# Mutating an antibody Fv against an M48 family peptidase

The starting design is an antibody Fv modelled against a mostly helical surface of an M48 family peptidase from the TACK group. All structures and binding outcomes here are computed predictions, not experimental measurements.

Target: MKEIRAVLDELKKELGMERRIRVELREMKVKAASVSIKKGVIRLNRYIVSNSEEKCIRYLILHELAHLKLGSTIHGDEFYKVIYSVMDRNDVEDAERRIVKSLMKLNGLSPF

Starting design: VH: QVQLQHSGGGLEQPGGSLRISCAASGFDVRFYAMSWVRQAPGKGLQWVSTISASRGTTHYADSVRGRFTVSRDTSKNMVYLQMNSLRVEDTALYYCVKNTLDKRFWGQGTLVTVSS VL: DIQMTQSPATLSVSPGETVTLSCRASQSVRFLLAWYRHKAGQAPMILVSGGTDLASGAPARFSGSGYGTEFTLTITSLQSEDFAVYYCLQTYSRSWTFGQGTKVEVK

Modelled complex:
Amino acid sequence: MKEIRAVLDELKKELGMERRIRVELREMKVKAASVSIKKGVIRLNRYIVSNSEEKCIRYLILHELAHLKLGSTIHGDEFYKVIYSVMDRNDVEDAERRIVKSLMKLNGLSPF
Amino acid sequence: QVQLQHSGGGLEQPGGSLRISCAASGFDVRFYAMSWVRQAPGKGLQWVSTISASRGTTHYADSVRGRFTVSRDTSKNMVYLQMNSLRVEDTALYYCVKNTLDKRFWGQGTLVTVSS
Amino acid sequence: DIQMTQSPATLSVSPGETVTLSCRASQSVRFLLAWYRHKAGQAPMILVSGGTDLASGAPARFSGSGYGTEFTLTITSLQSEDFAVYYCLQTYSRSWTFGQGTKVEVK
């Protein structure tokens, strides 16, 4: 949890965000992360956090911060402009693939 | 403050080898993809290669594939371009670039000259 | 590879004029298009990122527009430092492509 807070604080600085944001670990089946924009809460899937490299966890936090920054859960071009301001597109795509594979394992599915 | 310091440029003969370097400060190369871009005398800008952040995967322009190797040393916060089988057309000013959407950090570049 | 075509190749203008530069991609690059100003002896300077967004530190006289395959850079009230070569760059593909450049020179 201390490492997750450090990543959050670093990314908030990169994005110029000053809002207080809470991070919670939750048991989730379908999602890797979620956000409450109104409450300023990021929720991370406990299994994904426990089974993923730091770079994937960094992406998850960045993903939810982008929703908080934009005040929207839409994954349009403006969302990806925020993401790509920090992470290269190829690294984003790699993180997304690895997170999908981890979610499939959590649900007892073969990734391919 | 982000800085990119280049070194290793110089004169080589065709068929020779040279390694150029980029020392990064103000950010951690583990978390950012890095690219090399060059400009030959009298020519425009040309992308040379990229190394990804997450897996260190490498990509190359067709003109250098098989001859150049991009690498990094994350403990020293360094990016390298190993240039083998040099050709006269590789003569250029070489920049390393931090890969963010705006790509605003280019450093001063280092000159590589390939001639007989 | 995605080809990037800039026009015009050269533009002769006076200080204080407003100019528009064009960049066309051979296929959609969405918003992954940047504009650079490059003066001899200096590193390229980013002006516009994301197709339309003025880069931090870029002068307000620059503006970008476009999406997909057609992009423009507008420079209002040209200053002495704006007589330079301008490049568009797509980073949609893993193989980045610069346009061939537009030289803006004093009339």

Numbering runs sequentially along each chain rather than following an antibody scheme. Binder residues carry a VH or VL label.

VL and CDR-H3 meet the target helix running from Asp77 to Val86. VH CDR-H1 lies against target Glu54, Lys55 and Arg58, while CDR-H2 reaches target Asp91, Asp94 and Arg98. Each mutant is built on and compared with the baseline, the best design so far.

## VL F31N

The binder is changed by VL F31N, and predicted binding is severely impaired. In CDR-L1, VL Phe31 rests against target Asp77, Tyr80, Lys81 and Tyr84. With asparagine, the Fv cannot be placed reliably. A small polar amide probably cannot replace the ring against this partly aromatic patch.

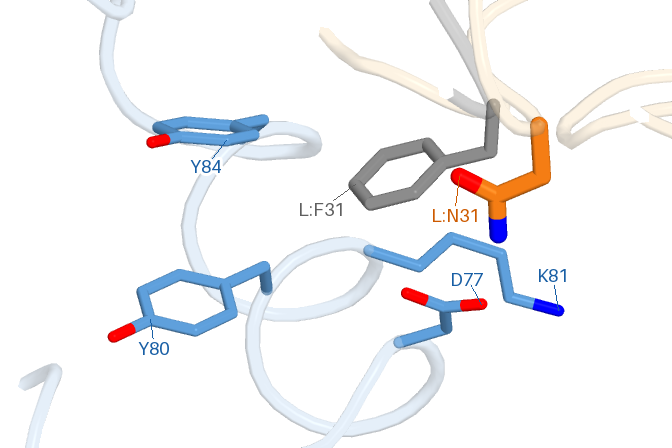
VL F31N, with the old side chain in gray, the new one in orange and target Asp77, Tyr80, Lys81 and Tyr84 in blue. Only one of the repeated predictions is pictured each time, with dashes for its possible hydrogen bonds; the text goes by what most predictions agree on, which may be fewer bonds.

## VL F31E

If VL F31E is introduced, the predicted verdict is a large impairment. No dependable binding mode emerges. Glutamate could in principle pair with target Lys81, but it gives up the aromatic surface and would bring negative charge near target Asp77.

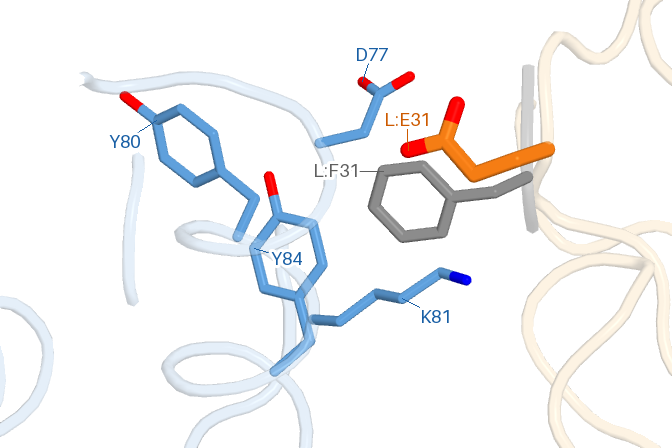
VL F31E laid onto the baseline pose, with target Asp77, Tyr80, Lys81 and Tyr84.

## VH R30S+D102T

For VH R30S+D102T, the predicted call is no real difference. VH Arg30 forms a salt bridge with target Glu54, whereas serine only grazes target Lys55. VH Asp102 has no stable partner, while threonine leans on target Ser85. VH Ser54 also gains packing against target Asp91. These changes may be minor or may cancel, and the baseline stays.

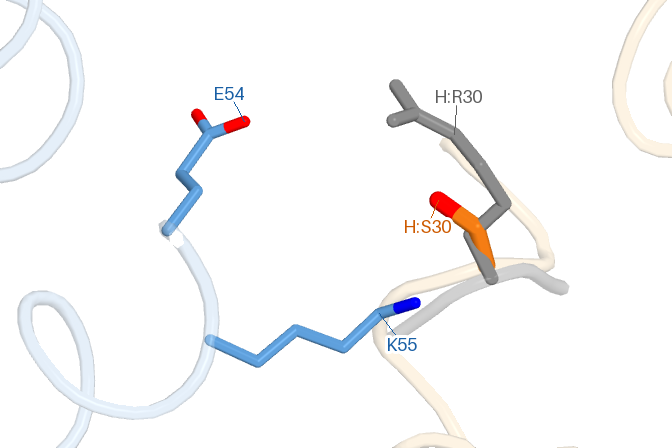
VH R30S beside target Glu54 and Lys55.

## VH D102I

The VH D102I mutant is predicted to associate less readily than the baseline. Unlike aspartate, isoleucine sits against target Ser85, and hydrogen bonds appear from VH Thr100 to that residue's backbone and from VL Thr52 to target Lys81. However, VH Leu101 loses its packing on that lysine. The bulky branched side chain may shift CDR-H3 at a cost the new contacts do not repay.

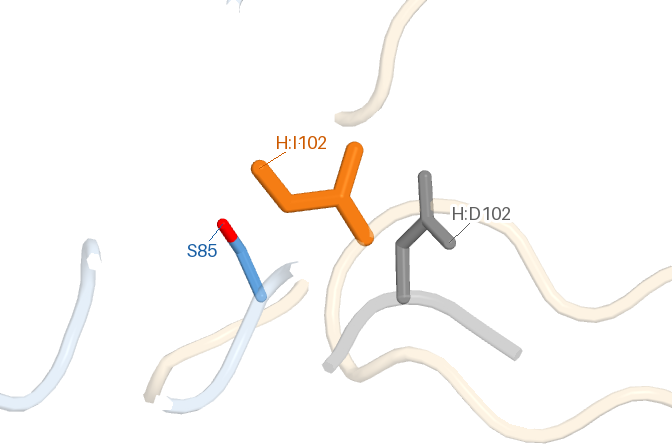
VH D102I near target Ser85, with the old binder laid onto the new pose.

## VH S52D+S54V

Against the baseline, VH S52D+S54V is computed to be far worse. VH Ser52 just brushes target Asp91, while VH Ser54 hydrogen-bonds to target Asp91 and Asp94. The mutant has no trustworthy pose. Valine removes a hydroxyl and aspartate adds negative charge beside an acidic patch, so either could be responsible.

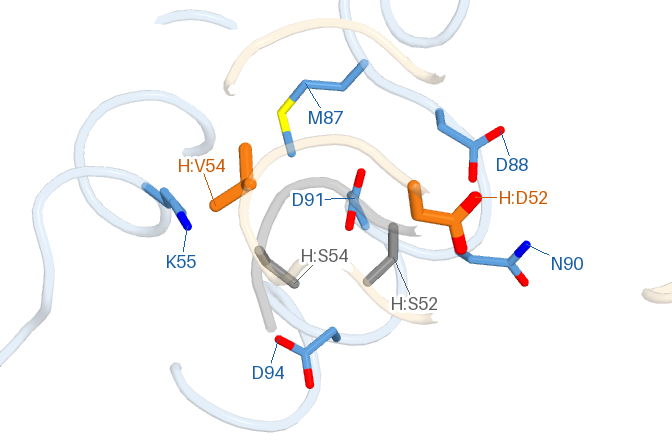
VH S52D+S54V laid onto the baseline pose, with target residues including Lys55, Asp88, Asp91 and Asp94.

## VH K103V + VL T52S

With VH K103V + VL T52S, interaction with the target is predicted to be favoured, and this mutant becomes the baseline. Neither lysine nor valine at VH 103 holds a target contact, and VL Ser52 skims target Lys81 as threonine does. Elsewhere, VL Leu32 gains packing on target Arg89, and VL Arg94 comes near the like-charged target Arg97. The contacts do not clearly explain the gain, and neither mutation can be credited alone.

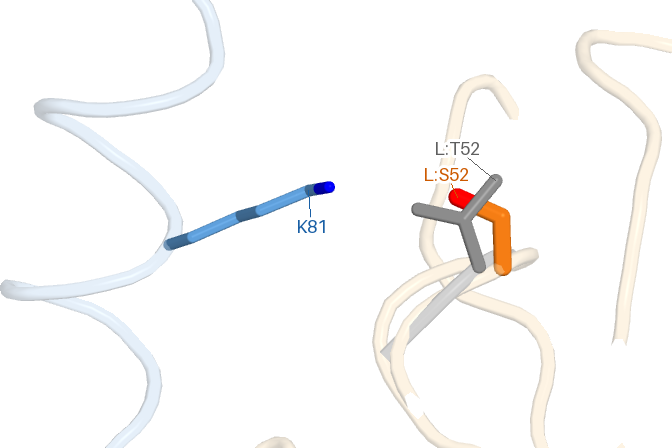
VL T52S beside target Lys81.

## VH F31Y+A53G

Changing the binder by VH F31Y+A53G has no net effect on predicted binding. VH Tyr31 keeps the ring's packing on target Glu54 and Arg58, adds target Lys55, and hydrogen-bonds to the glutamate. VH Gly53 retains the backbone hydrogen bond to target Asp91 but loses that to Lys55. Gain and loss may offset each other, and the pair is not kept.

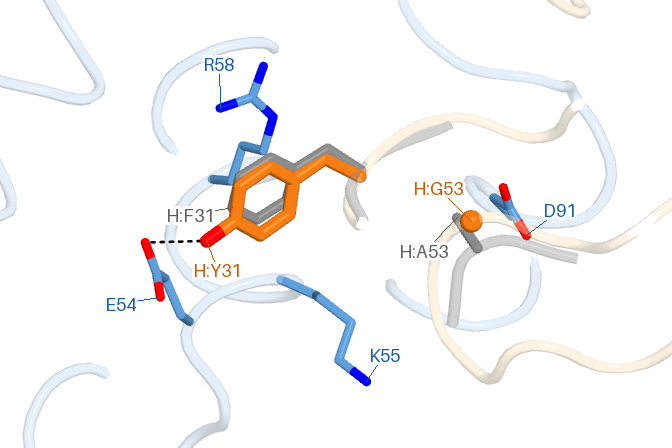
VH F31Y+A53G with target Glu54, Lys55, Arg58 and Asp91.

## VL F31R

If VL F31R is introduced, binding is expected to suffer greatly. The ring lying on target Asp77, Tyr80, Lys81 and Tyr84 is gone, and the Fv's placement becomes uncertain. Neutral, acidic and basic polar replacements all fare badly, which suggests that this site needs hydrophobic packing more than a charge partner.

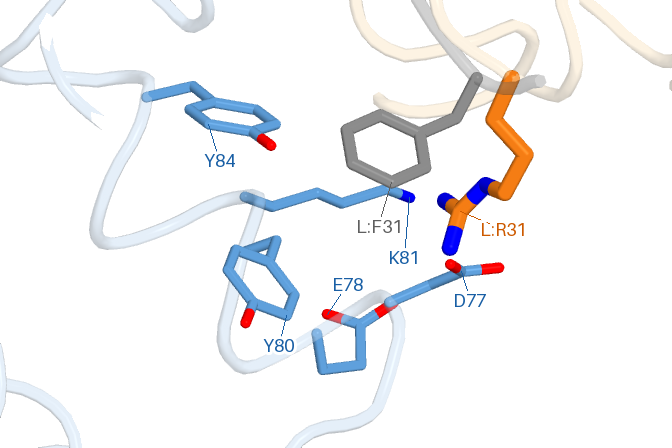
VL F31R laid onto the baseline pose, with target Asp77, Glu78, Tyr80, Lys81 and Tyr84.

## VH R55H

For VH R55H, the computed call is about the same, so the baseline stands. VH Arg55 lies against target Arg98, putting positive charges close together. Histidine keeps the packing and replaces the repulsion with a hydrogen bond. The contacts do not explain why this apparently helpful exchange brings no clear gain.

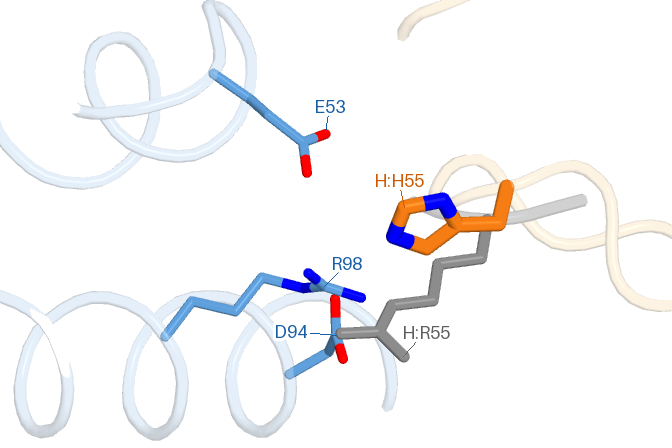
VH R55H with target Glu53, Asp94 and Arg98.

## VH F31R+Y32R

The VH F31R+Y32R mutant is modelled to associate about as readily as the baseline and is not kept. In the baseline, VH Phe31 rests on target Glu54 and Arg58, while VH Tyr32 hydrogen-bonds to target Glu14 and Arg58 and touches Val86. In the mutant, VH Arg31 forms salt bridges with target Glu10 and Glu54, VH Arg32 with target Glu10 and Glu14, and VH Arg55 with target Glu53. Both new arginines sit near target Arg98's fellow basic residue Arg58, however, and that repulsion, with the lost tyrosine contacts, may cancel the benefit.

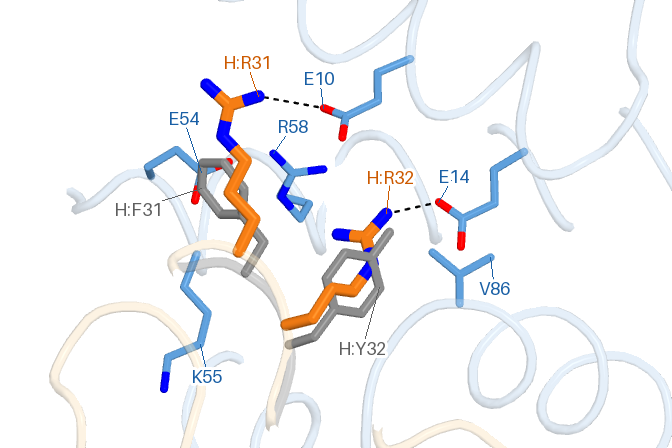
VH F31R+Y32R with target Glu10, Glu14, Glu54, Lys55, Arg58 and Val86.

## VH R55E

Against the baseline, VH R55E is predicted to be better, and it is carried forward. The arginine pressed against target Arg98 gives way to a glutamate with no persistent contact, and VH Tyr32 gains packing on target Glu14. Since histidine also removes the repulsion without helping, the gain may come from withdrawing from target Arg98 altogether, or from longer-range attraction to it.

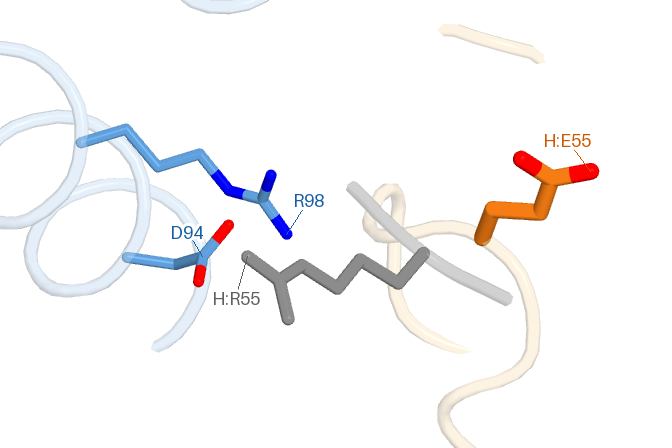
VH R55E with target Asp94 and Arg98.

## VL G50Y

With VL G50Y, the modelled interaction is strongly disfavoured. In CDR-L2, the VL Gly50 backbone hydrogen-bonds to target Lys81. Tyrosine instead lies along that lysine and bonds to the backbone of target Lys81 and Ser85. Meanwhile VH Asn99, VH Leu101 and VL Leu32 lose their packing on target Asp88, Lys81 and Arg89, respectively. The added ring probably wedges its neighbours away from the target.

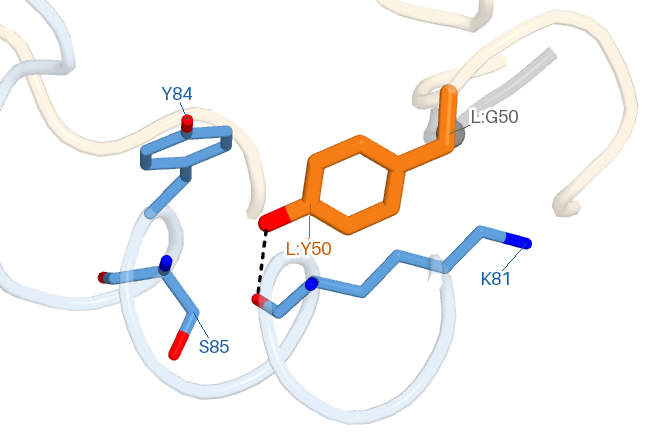
VL G50Y with target Lys81, Tyr84 and Ser85.

## VH D102G

The binder is changed by VH D102G, and predicted binding is enhanced, making this the baseline. Neither aspartate nor glycine holds a lasting target contact. VH Ser54 gains a backbone hydrogen bond to target Asp91, while VL Leu32 loses its packing on target Arg89. Given the isoleucine result, less bulk or more backbone freedom may help CDR-H3 settle, though the contacts do not establish this.

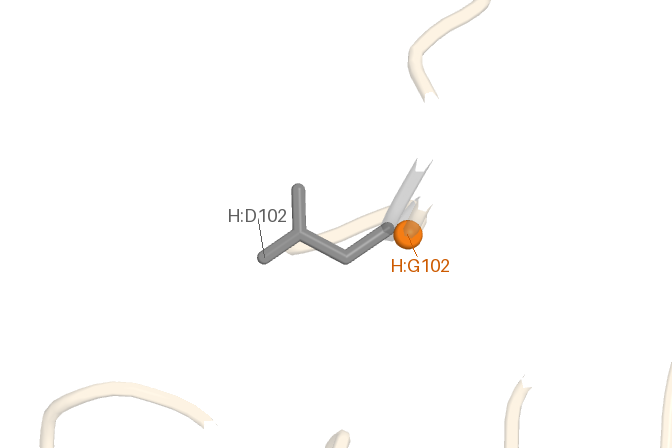
VH D102G, with no target residue near enough to draw.

## VH E55G + VL L32F

If VH E55G + VL L32F is introduced, the predicted verdict is essentially no change, and the baseline stays. VH Glu55 now sits near the like-charged target Glu53, whereas glycine has no steady partner. VL Phe32 keeps leucine's contact with target Tyr84 and extends to Arg89, and VL Arg94 gains a hydrogen bond to target Asn90. Possibly balancing this, VH Ser54 loses its backbone bond to target Asp91, VL Tyr67 loses packing on target Asp77, and VL Asp53 nears target Glu78.

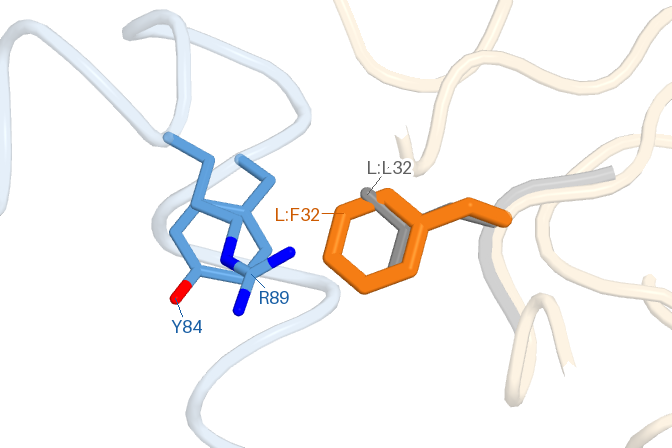
VL L32F with target Tyr84 and Arg89.

## VH L101E + VL R94S

For VH L101E + VL R94S, the predicted call is far worse. VH Glu101 keeps leucine's backbone hydrogen bond and packing with target Tyr84 but loses contact with target Lys81. VL Arg94 rests on target Asn90, which serine scarcely reaches. VH Asn99 also leaves target Asp88, although VH Arg30 gains a salt bridge with target Glu54. Placing a charge in a hydrophobic contact is a plausible cause, but the mutations are not tested separately.

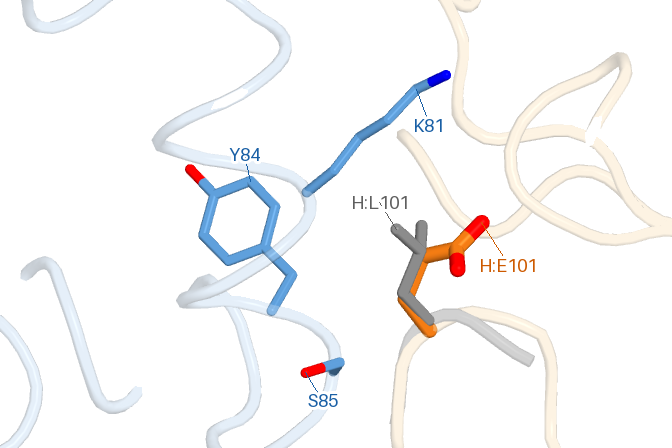
VH L101E with target Lys81, Tyr84 and Ser85.

## VL G50E

The VL G50E mutant is expected to associate far less readily than the baseline. Glutamate lies against target Lys81 without forming a salt bridge, and glycine's backbone hydrogen bond disappears. Among other shifts, VH Ser54 loses its backbone bond to target Asp91. As with tyrosine, VH Leu101 comes off target Lys81, suggesting that there is little room for a side chain here.

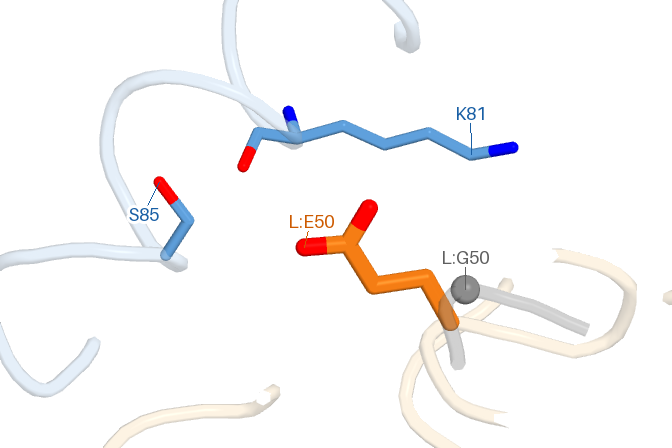
VL G50E with target Lys81 and Ser85.

## VL R30W+R94L

Against the baseline, VL R30W+R94L is computed to be far worse. VL Trp30 trades arginine's salt bridge with target Asp77 for a hydrogen bond and spreads over target Asp77, Tyr80 and Tyr84. VL Leu94 touches target Asn90 as arginine does. VH Arg30 and VH Glu55 gain salt bridges, while VL Asp53 nears the like-charged target Glu78. Lost positive charge on VL may matter, but the contacts do not explain so large a drop or single out either mutation.

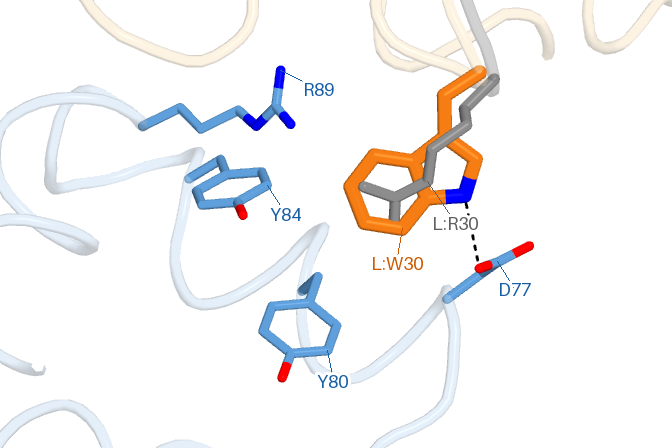
VL R30W with target Asp77, Tyr80, Tyr84 and Arg89.

## VH R55E+D102G+K103V + VL T52S

The best design overall carries VH R55E+D102G+K103V and VL T52S. It is predicted to bind far better than the starting design, and its interface is modelled with confidence.

Final design: VH: QVQLQHSGGGLEQPGGSLRISCAASGFDVRFYAMSWVRQAPGKGLQWVSTISASEGTTHYADSVRGRFTVSRDTSKNMVYLQMNSLRVEDTALYYCVKNTLGVRFWGQGTLVTVSS VL: DIQMTQSPATLSVSPGETVTLSCRASQSVRFLLAWYRHKAGQAPMILVSGGSDLASGAPARFSGSGYGTEFTLTITSLQSEDFAVYYCLQTYSRSWTFGQGTKVEVK

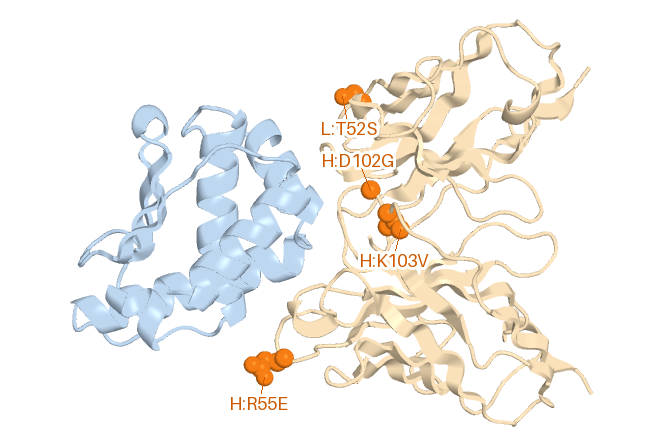
The final complex, with the target in pale blue, the binder in pale orange and side chains that differ from the start as orange spheres.

## What this target wants from a binder

The predictions favour preserving the fit against target Asp77, Tyr80, Lys81 and Tyr84. That means an aromatic ring at VL 31 and glycine at VL 50. Less directly, paired mutations support hydrophobic leucine at VH 101, arginines at VL 30 and VL 94, and small hydroxyl side chains at VH 52 and VH 54 facing the acidic patch around target Asp91. CDR-H1 appears more tolerant, accepting aromatic residues or arginines at VH 31 and VH 32.

The predicted gains come from residues that end up with little direct contact: glutamate in place of the VH 55 arginine beside target Arg98, glycine at VH 102, and VH Val103 together with VL Ser52. The predictions argue against polar or charged replacements at VL 31, sizeable side chains at VL 50 and isoleucine at VH 102. Extra contacts alone are a poor guide, and every mutant that pulls VH 101 off target Lys81 is predicted to bind worse.